A minibinder at the surface of Enterococcus flavodoxin

The surface that this binder covers on flavodoxin from Enterococcus combines a hydrophobic patch on a helix, glycine-rich loops with accessible backbone, and scattered charged side chains. An 88-residue minibinder meets it with a helix and several strands. Every structure and binding outcome described here comes from prediction, and none from measurement.

Target sequence: MKKILVMIPLLFLFAGCRSDEETRENEASTDNSITTTSEVKNPEGDGKTLVAYFSHPVGTELDVTTGASVMEVNGEYLGLVEQTANWIAEEVKADQFRIQANKAYPDDIGELIDEAIDEKDESQRPELASEIENFGQYETIYLGYPIWNGDFPMAFYTFLESYDFAGKTVIPFNVHGGSGLARTVETLTEELPNATVVPNALSISRSDISDSRQEVLDWVEQVQE

Starting binder: QLSMDKLINKLIRKYLKEQGYEALDMTVWQRGPNIWEAVVLLDNGKNARLQIDKEKVDGEDTLKLYNASEGSDGEILAEMTIEELENL

Predicted starting complex, target first:
């Protein structure tokens, strides 16, 4: 039986309840604060650059031709957008923030796609699992995302709507299964009218990502000029 | 030499274009050693769900496209060798 890794931030919504339906196996041993696990400060940076990304890996296989969007790094499975974000943040010495919905998505790819379609059709805005403490300090934001049903994941819209991007430079990057950027750069420009959205976004196919580190670094150099 | 993901994308887009559609988004994942599924967002706003089987036909590696609801029991929607797909 495969291990199922399930994030349980939602279970703490009932931590104060005396419901008999909650079992003893629903332990309160999950974390102390969700907000502290999603934001990583870079002590080598100046605190002015952020890499914010949505990454929701599914499946445990390393076949990059799947929608599962994972790769193994040092004995751990990482999302492809997350790995790309790590390469960028290391190069530019940026802080990082993982955009994560405060809900459990299915492990099955077909079920995840169905849920993504429903979220989009209903224009949902899933709550985020964590927050950035001082978004105003950042001048440059690298924004990373997959393509879900021709669009951003709906939690990515929650992120865009939760912070003030006015006066900031926004640099998009994505990992996709054949859609390229879709209309996402145009959508970012529409959603963030007072930001400078860089049109020269990085777009990497899932099938190419394991060999793309140098392409990412070369692109970073180009967009910093 | 193209990855399997890129070959499957080509097959699906070619078939859909022949049917009068453009794929706005496509997710492909592997279900078995020679079986993939795809969900495609069409330019009419609807989603199509497809299955792709890899088989040898007359000694040539060949991809066959099916409606996912029927799989290989259904009609072959499109069929191309990997060599043909690489040369598209």
């Amino acid at each position: 039986m495969k291990k199922i890794l399930v994030m349980i931030p939602l279970l703490f919504l009932f931590a104060g309840c005396r419901s008999d339906e909650e079992t003893r196996e629903n332990e309160a041993s999950t974390d102390n604060s969700i907000t502290t696990t999603s934001e990583v400060k870079n002590p080598e940076g100046d605190g002015k650059t952020l890499v914010a990304y949505f990454s929701h890996p599914v499946g445990t296989e390393l076949d990059v031709t799947t929608g599962a969007s994972v790769m193994e790094v040092n004995g751990e499975y990482l999302g492809l957008v997350e790995q790309t974000a790590n390469w960028i943040a290391e190069e530019v010495k940026a802080d990082q923030f993982r955009i994560q919905a405060n809900k459990a998505y299915p492990d099955d790819i077909g079920e995840l796609i169905d849920e993504a379609i429903d979220e989009k059709d209903e224009s949902q805005r899933p709550e985020l699992a964590s927050e950035i403490e001082n978004f105003g300090q950042y001048e440059t934001i690298y924004l990373g995302y997959p393509i879900w049903n021709g669009d951003f994941p709906m939690a990515f819209y929650t992120f865009l709507e939760s912070y003030d991007f006015a006066g900031k430079t926004v640099i998009p990057f994505n990992v996709h299964g054949g859609s390229g950027l879709a209309r996402t750069v145009e959508t970012l420009t529409e959603e963030l009218p007072n930001a400078t959205v860089v049109p020269n976004a990085l777009s990497i196919s899932r099938s190419d990502i394991s060999d793309s580190r140098q392409e990412v670094l070369d692109w970073v150099e180009q967009v910093q000029e | 030499q193209l990855s399997m993901d890129k070959l499957i994308n080509k097959l699906i887009r070619k078939y859909l274009k022949e049917q009068g559609y453009e794929a706005l988004d496509m997710t492909v994942w592997q279900r078995g050693p020679n079986i993939w599924e795809a969900v495609v967002l069409l330019d009419n706003g609807k989603n199509a769900r497809l299955q792709i089987d890899k088989e040898k036909v007359d000694g040539e590696d060949t991809l066959k496209l099916y409606n996912a609801s029927e799989g290989s029991d259904g009609e072959i929607l499109a069929e191309m060798t990997i060599e043909e797909l690489e040369n598209l």

At the outset, binder residues T27, W29 and V39 gather around target I113, with salt bridges from binder R31 and R49 nearby. The starting binder is the first running best, and each mutant is built on the running best of the moment.

The first mutant carries D25A. In the binder's first strand, D25 lies against target I147, N149 and G150, and hydrogen-bonds to S179 and the backbone of N149 and G150. Predicted binding after D25A is about the same, and aspartate stays. Alanine only grazes these loops, but the binder shifts, and the backbone of its M26 and V28 bonds to target S179 and R206, respectively. These bonds may offset those lost.

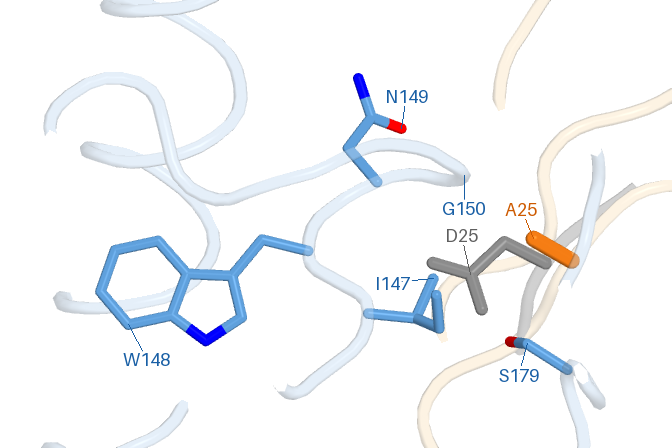
D25A beside target I147, N149, G150 and S179, with the old side chain gray, the new one orange and target residues blue. Dashes in these pictures mark polar contacts in a single prediction; a bond that most other predictions lack is treated as absent in the text.

L41Q/R49S alters the second and third strands, where binder L41 brushes target K120, N149 and G150, and R49 pairs with target D114. This mutant is dropped, as it is predicted to bind far worse. It cannot be placed reliably on the target. Loss of the salt bridge is a plausible cause, though the two changes cannot be separated.

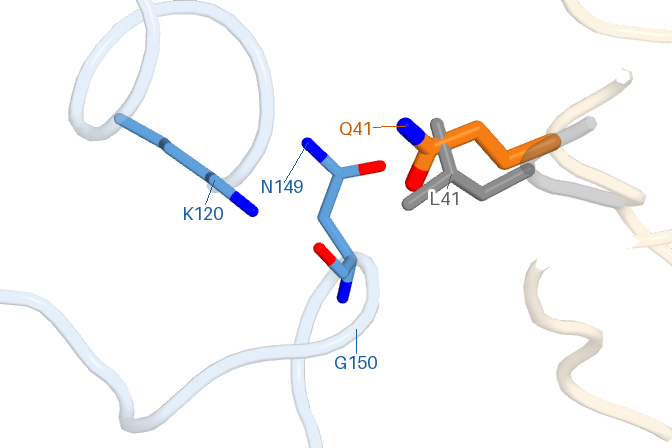
L41Q beside target K120, N149 and G150.

M26N/W29L falls in the first strand. Binder M26 lightly touches target G177 and S179, while W29 rests on the helical patch of I109, G110 and I113. Our model estimates that the pair greatly diminishes binding, and no dependable complex emerges. Leucine may cover the patch less well than a broad ring, but the polar asparagine could also be responsible.

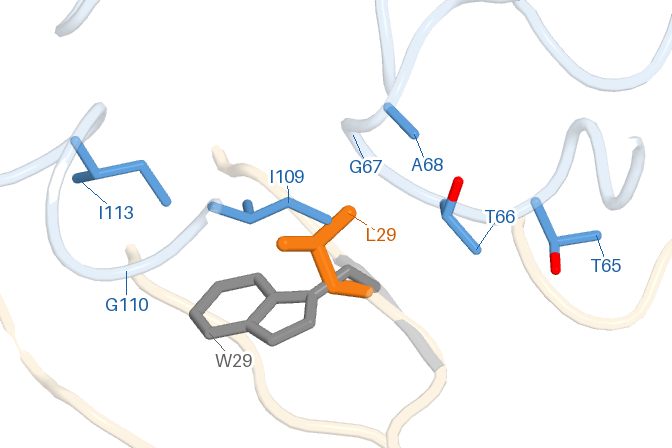
W29L laid onto the earlier pose, near target I109, G110 and I113.

M26I replaces that same methionine, at the fringe of target G177 and S179. Given this change, the mutant is expected to surpass the running best by a wide margin, and it takes over that role. The binder shifts, bonding through the backbone of I26 to target S179 and of V28 to target R206. Branched at its β-carbon, isoleucine suits a strand and may steady this one. The bonds alone are an incomplete explanation, since D25A gains them too.

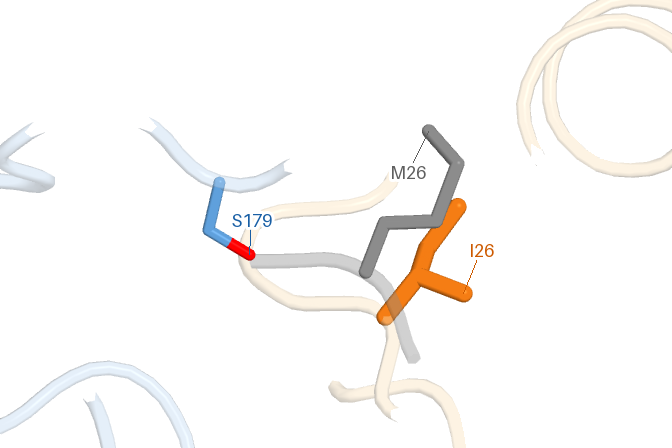
M26I beside target S179.

V28A/W29Y alters both the valine whose backbone meets target R206 and the tryptophan on the helical patch. The pair is expected to raise affinity, and both changes are carried forward. A28 keeps the backbone bond, Y29 covers the same patch, and binder R31 recovers its original salt bridge to target D108. The smaller side chains may let the strand settle more comfortably, although neither can be credited alone.

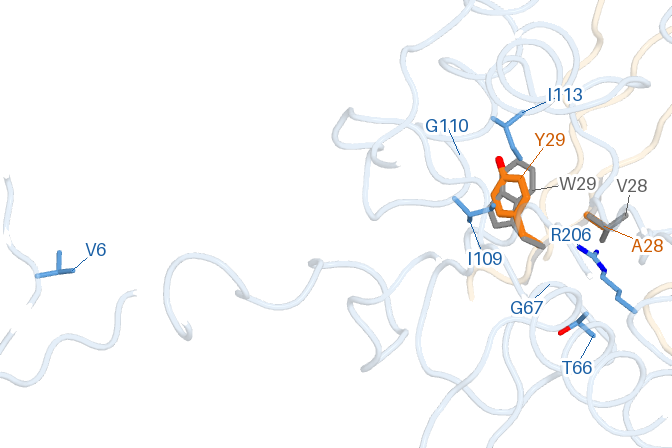
V28A/W29Y with target I109, G110, I113 and R206.

A28L/R31V enlarges the residue bonded to target R206 and removes the arginine paired with target D108. Modelled binding after these changes is far weaker, and the binder's placement is uncertain. Crowding by leucine, loss of the charge pair, or both could account for this.

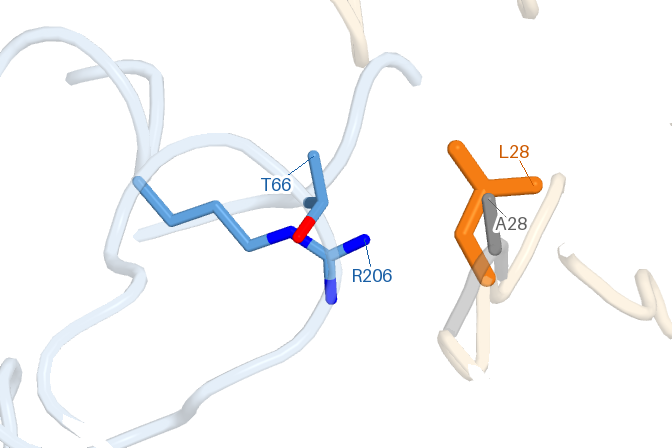
A28L superimposed on the earlier pose, near target T66 and R206.

N9H/D25I changes two polar contacts: N9, in the binder's first helix, bonds to the backbone of target G177, and D25 to target N149, G150 and S179. The mutant is set aside, with much poorer predicted binding and no convincing bound arrangement. Since alanine is tolerated at position 25, isoleucine's bulk is a likelier problem there than the missing carboxylate. Histidine may add a penalty of its own.

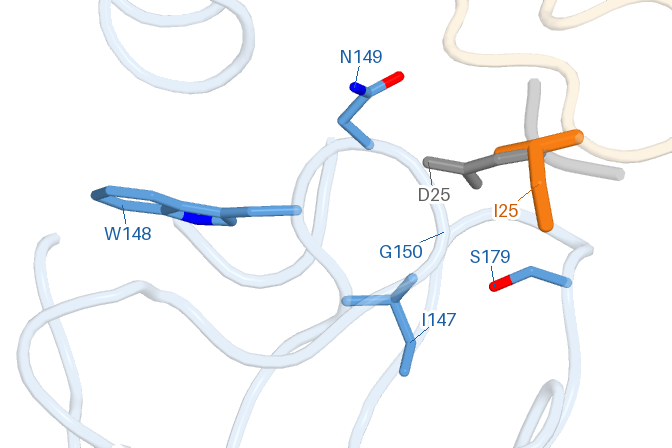
D25I among target I147, W148, N149, G150 and S179.

T62Y lies in the binder's fourth strand, where threonine has no lasting contact with the target. Our model estimates that it leaves binding essentially unchanged, and it is not kept. Tyrosine finds no steady partner either, which probably explains the indifference.

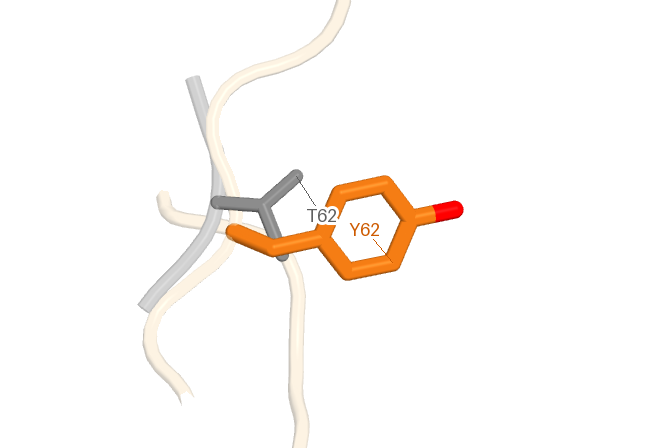
T62Y, with no target residue near enough to draw.

D25F puts an aromatic ring in place of the aspartate held by target N149, G150 and S179. Given this change, the mutant is expected to fall far short of the running best. No trustworthy pose is available, but the contrast with alanine suggests that these loops lack room for a large hydrophobic group.

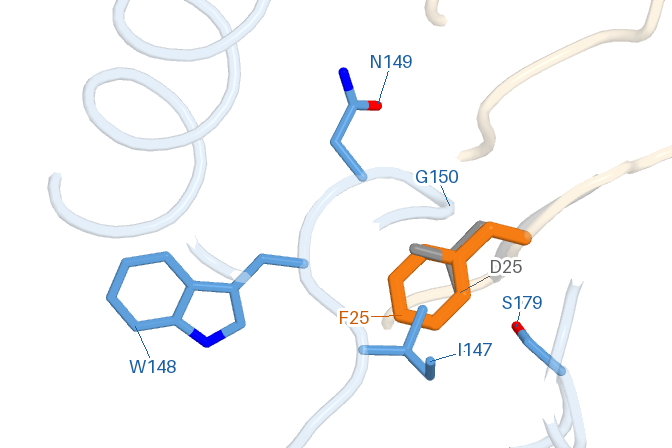
D25F laid onto the earlier pose, among target I147, W148, N149, G150 and S179.

Y29D/R49M removes the binder's ring from target I109, G110 and I113, along with the charge facing target D114. The pair is expected to lower affinity sharply, and the geometry of the complex is unresolved. A carboxylate is costly to bury against isoleucines, and methionine cannot form a salt bridge, so either change could be at fault.

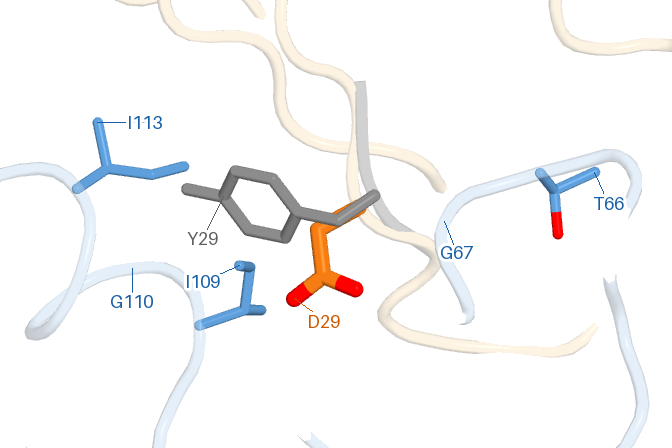
Y29D superimposed on the earlier pose, near target I109, G110 and I113.

E37K reverses a charge in the binder's second strand, where glutamate has no consistent target partner. Predicted binding after E37K is stronger, and this mutant becomes the running best. The pose shifts, and lysine forms a salt bridge with target E21. The gain probably comes from offering an acidic neighbour a complementary charge.

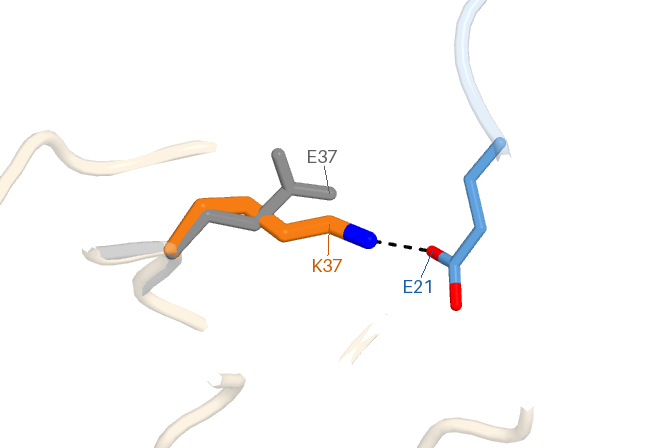
E37K and target E21, with the old binder laid onto the new pose.

I26M restores the original methionine, at a point where binder I26 only skims target G177 and S179. The mutant is predicted to bind worse, so isoleucine stays. Methionine makes the same faint contacts, which therefore do not explain the difference. An effect on strand shape would fit the exchange in both directions.

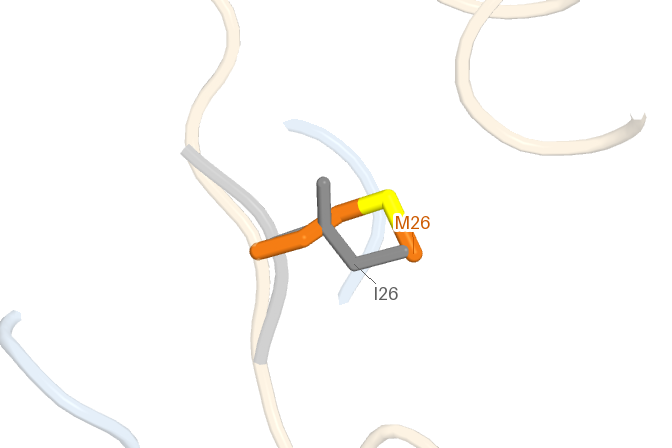
I26M, with no target residue within drawing range.

Q19F replaces a glutamine in the binder's first helix that just reaches target I8. Our model estimates little change in binding, and glutamine is retained. Phenylalanine settles against target L10, but this hydrophobic contact apparently brings no net benefit.

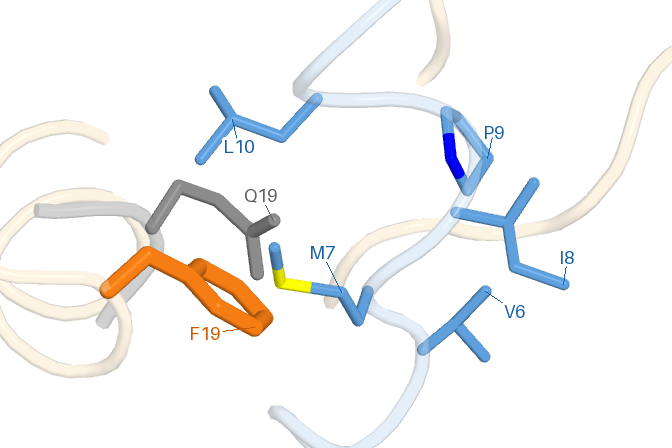
Q19F beside target V6, M7, I8, P9 and L10.

A28E adds a charge to the binder residue whose backbone bonds to target R206. Given this change, the mutant is expected to bind far less well than the running best. Glutamate does form a salt bridge with R206, but the binder moves and its S3 loses a hydrogen bond to target S207. Accommodating the longer side chain seems to cost more than the ion pair returns.

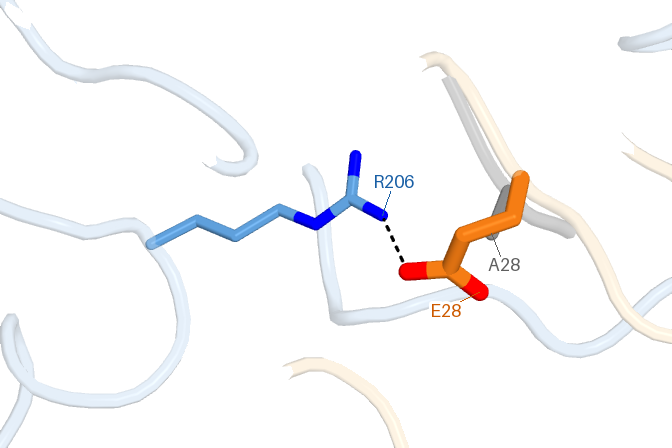
A28E beside target R206.

N67A removes an amide in the binder's fourth strand that bonds to the backbone of target F12. The change is expected to leave affinity roughly intact, and it is not adopted. Alanine nestles against F12, while binder R49 gains a backbone-to-backbone bond with target L13 and approaches the like charge of target R18. These gains and losses may cancel.

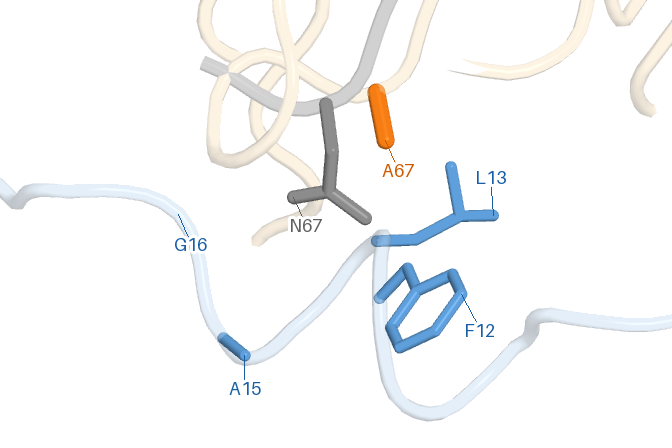
N67A beside target F12, L13, A15 and G16.

The best design of the series carries M26I/V28A/W29Y/E37K. It is predicted to bind far better than the start, with a confidently modelled interface.

Final binder: QLSMDKLINKLIRKYLKEQGYEALDITAYQRGPNIWKAVVLLDNGKNARLQIDKEKVDGEDTLKLYNASEGSDGEILAEMTIEELENL

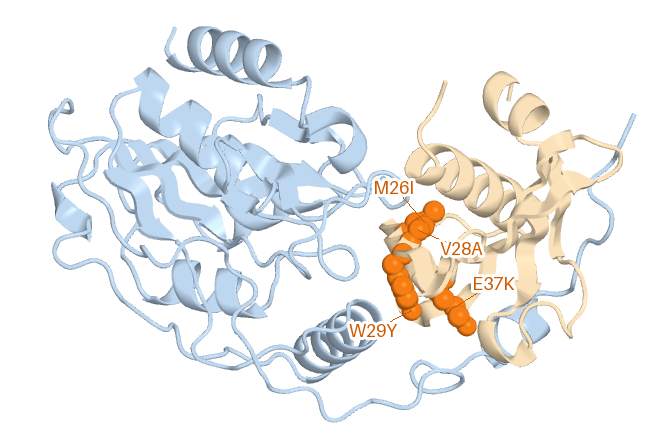
The whole final complex, with the target pale blue, the binder pale orange and side chains that differ from the start as orange spheres.

The predictions favor a binder whose first strand carries much of the interface. They prefer isoleucine to methionine at 26, and support a small residue at 28 whose backbone can meet target R206, together with an aromatic ring at 29 that joins T27 and V39 around target I113. Position 25 accepts aspartate or alanine. Around this core they favor lysine at 37 opposite target E21, and probably arginines at 31 and 49 opposite target D108 and D114, although the case for those arginines and for the ring rests on paired changes. The clearest things to avoid are a bulky hydrophobic side chain at 25 and glutamate at 28, even with a positive partner within its reach.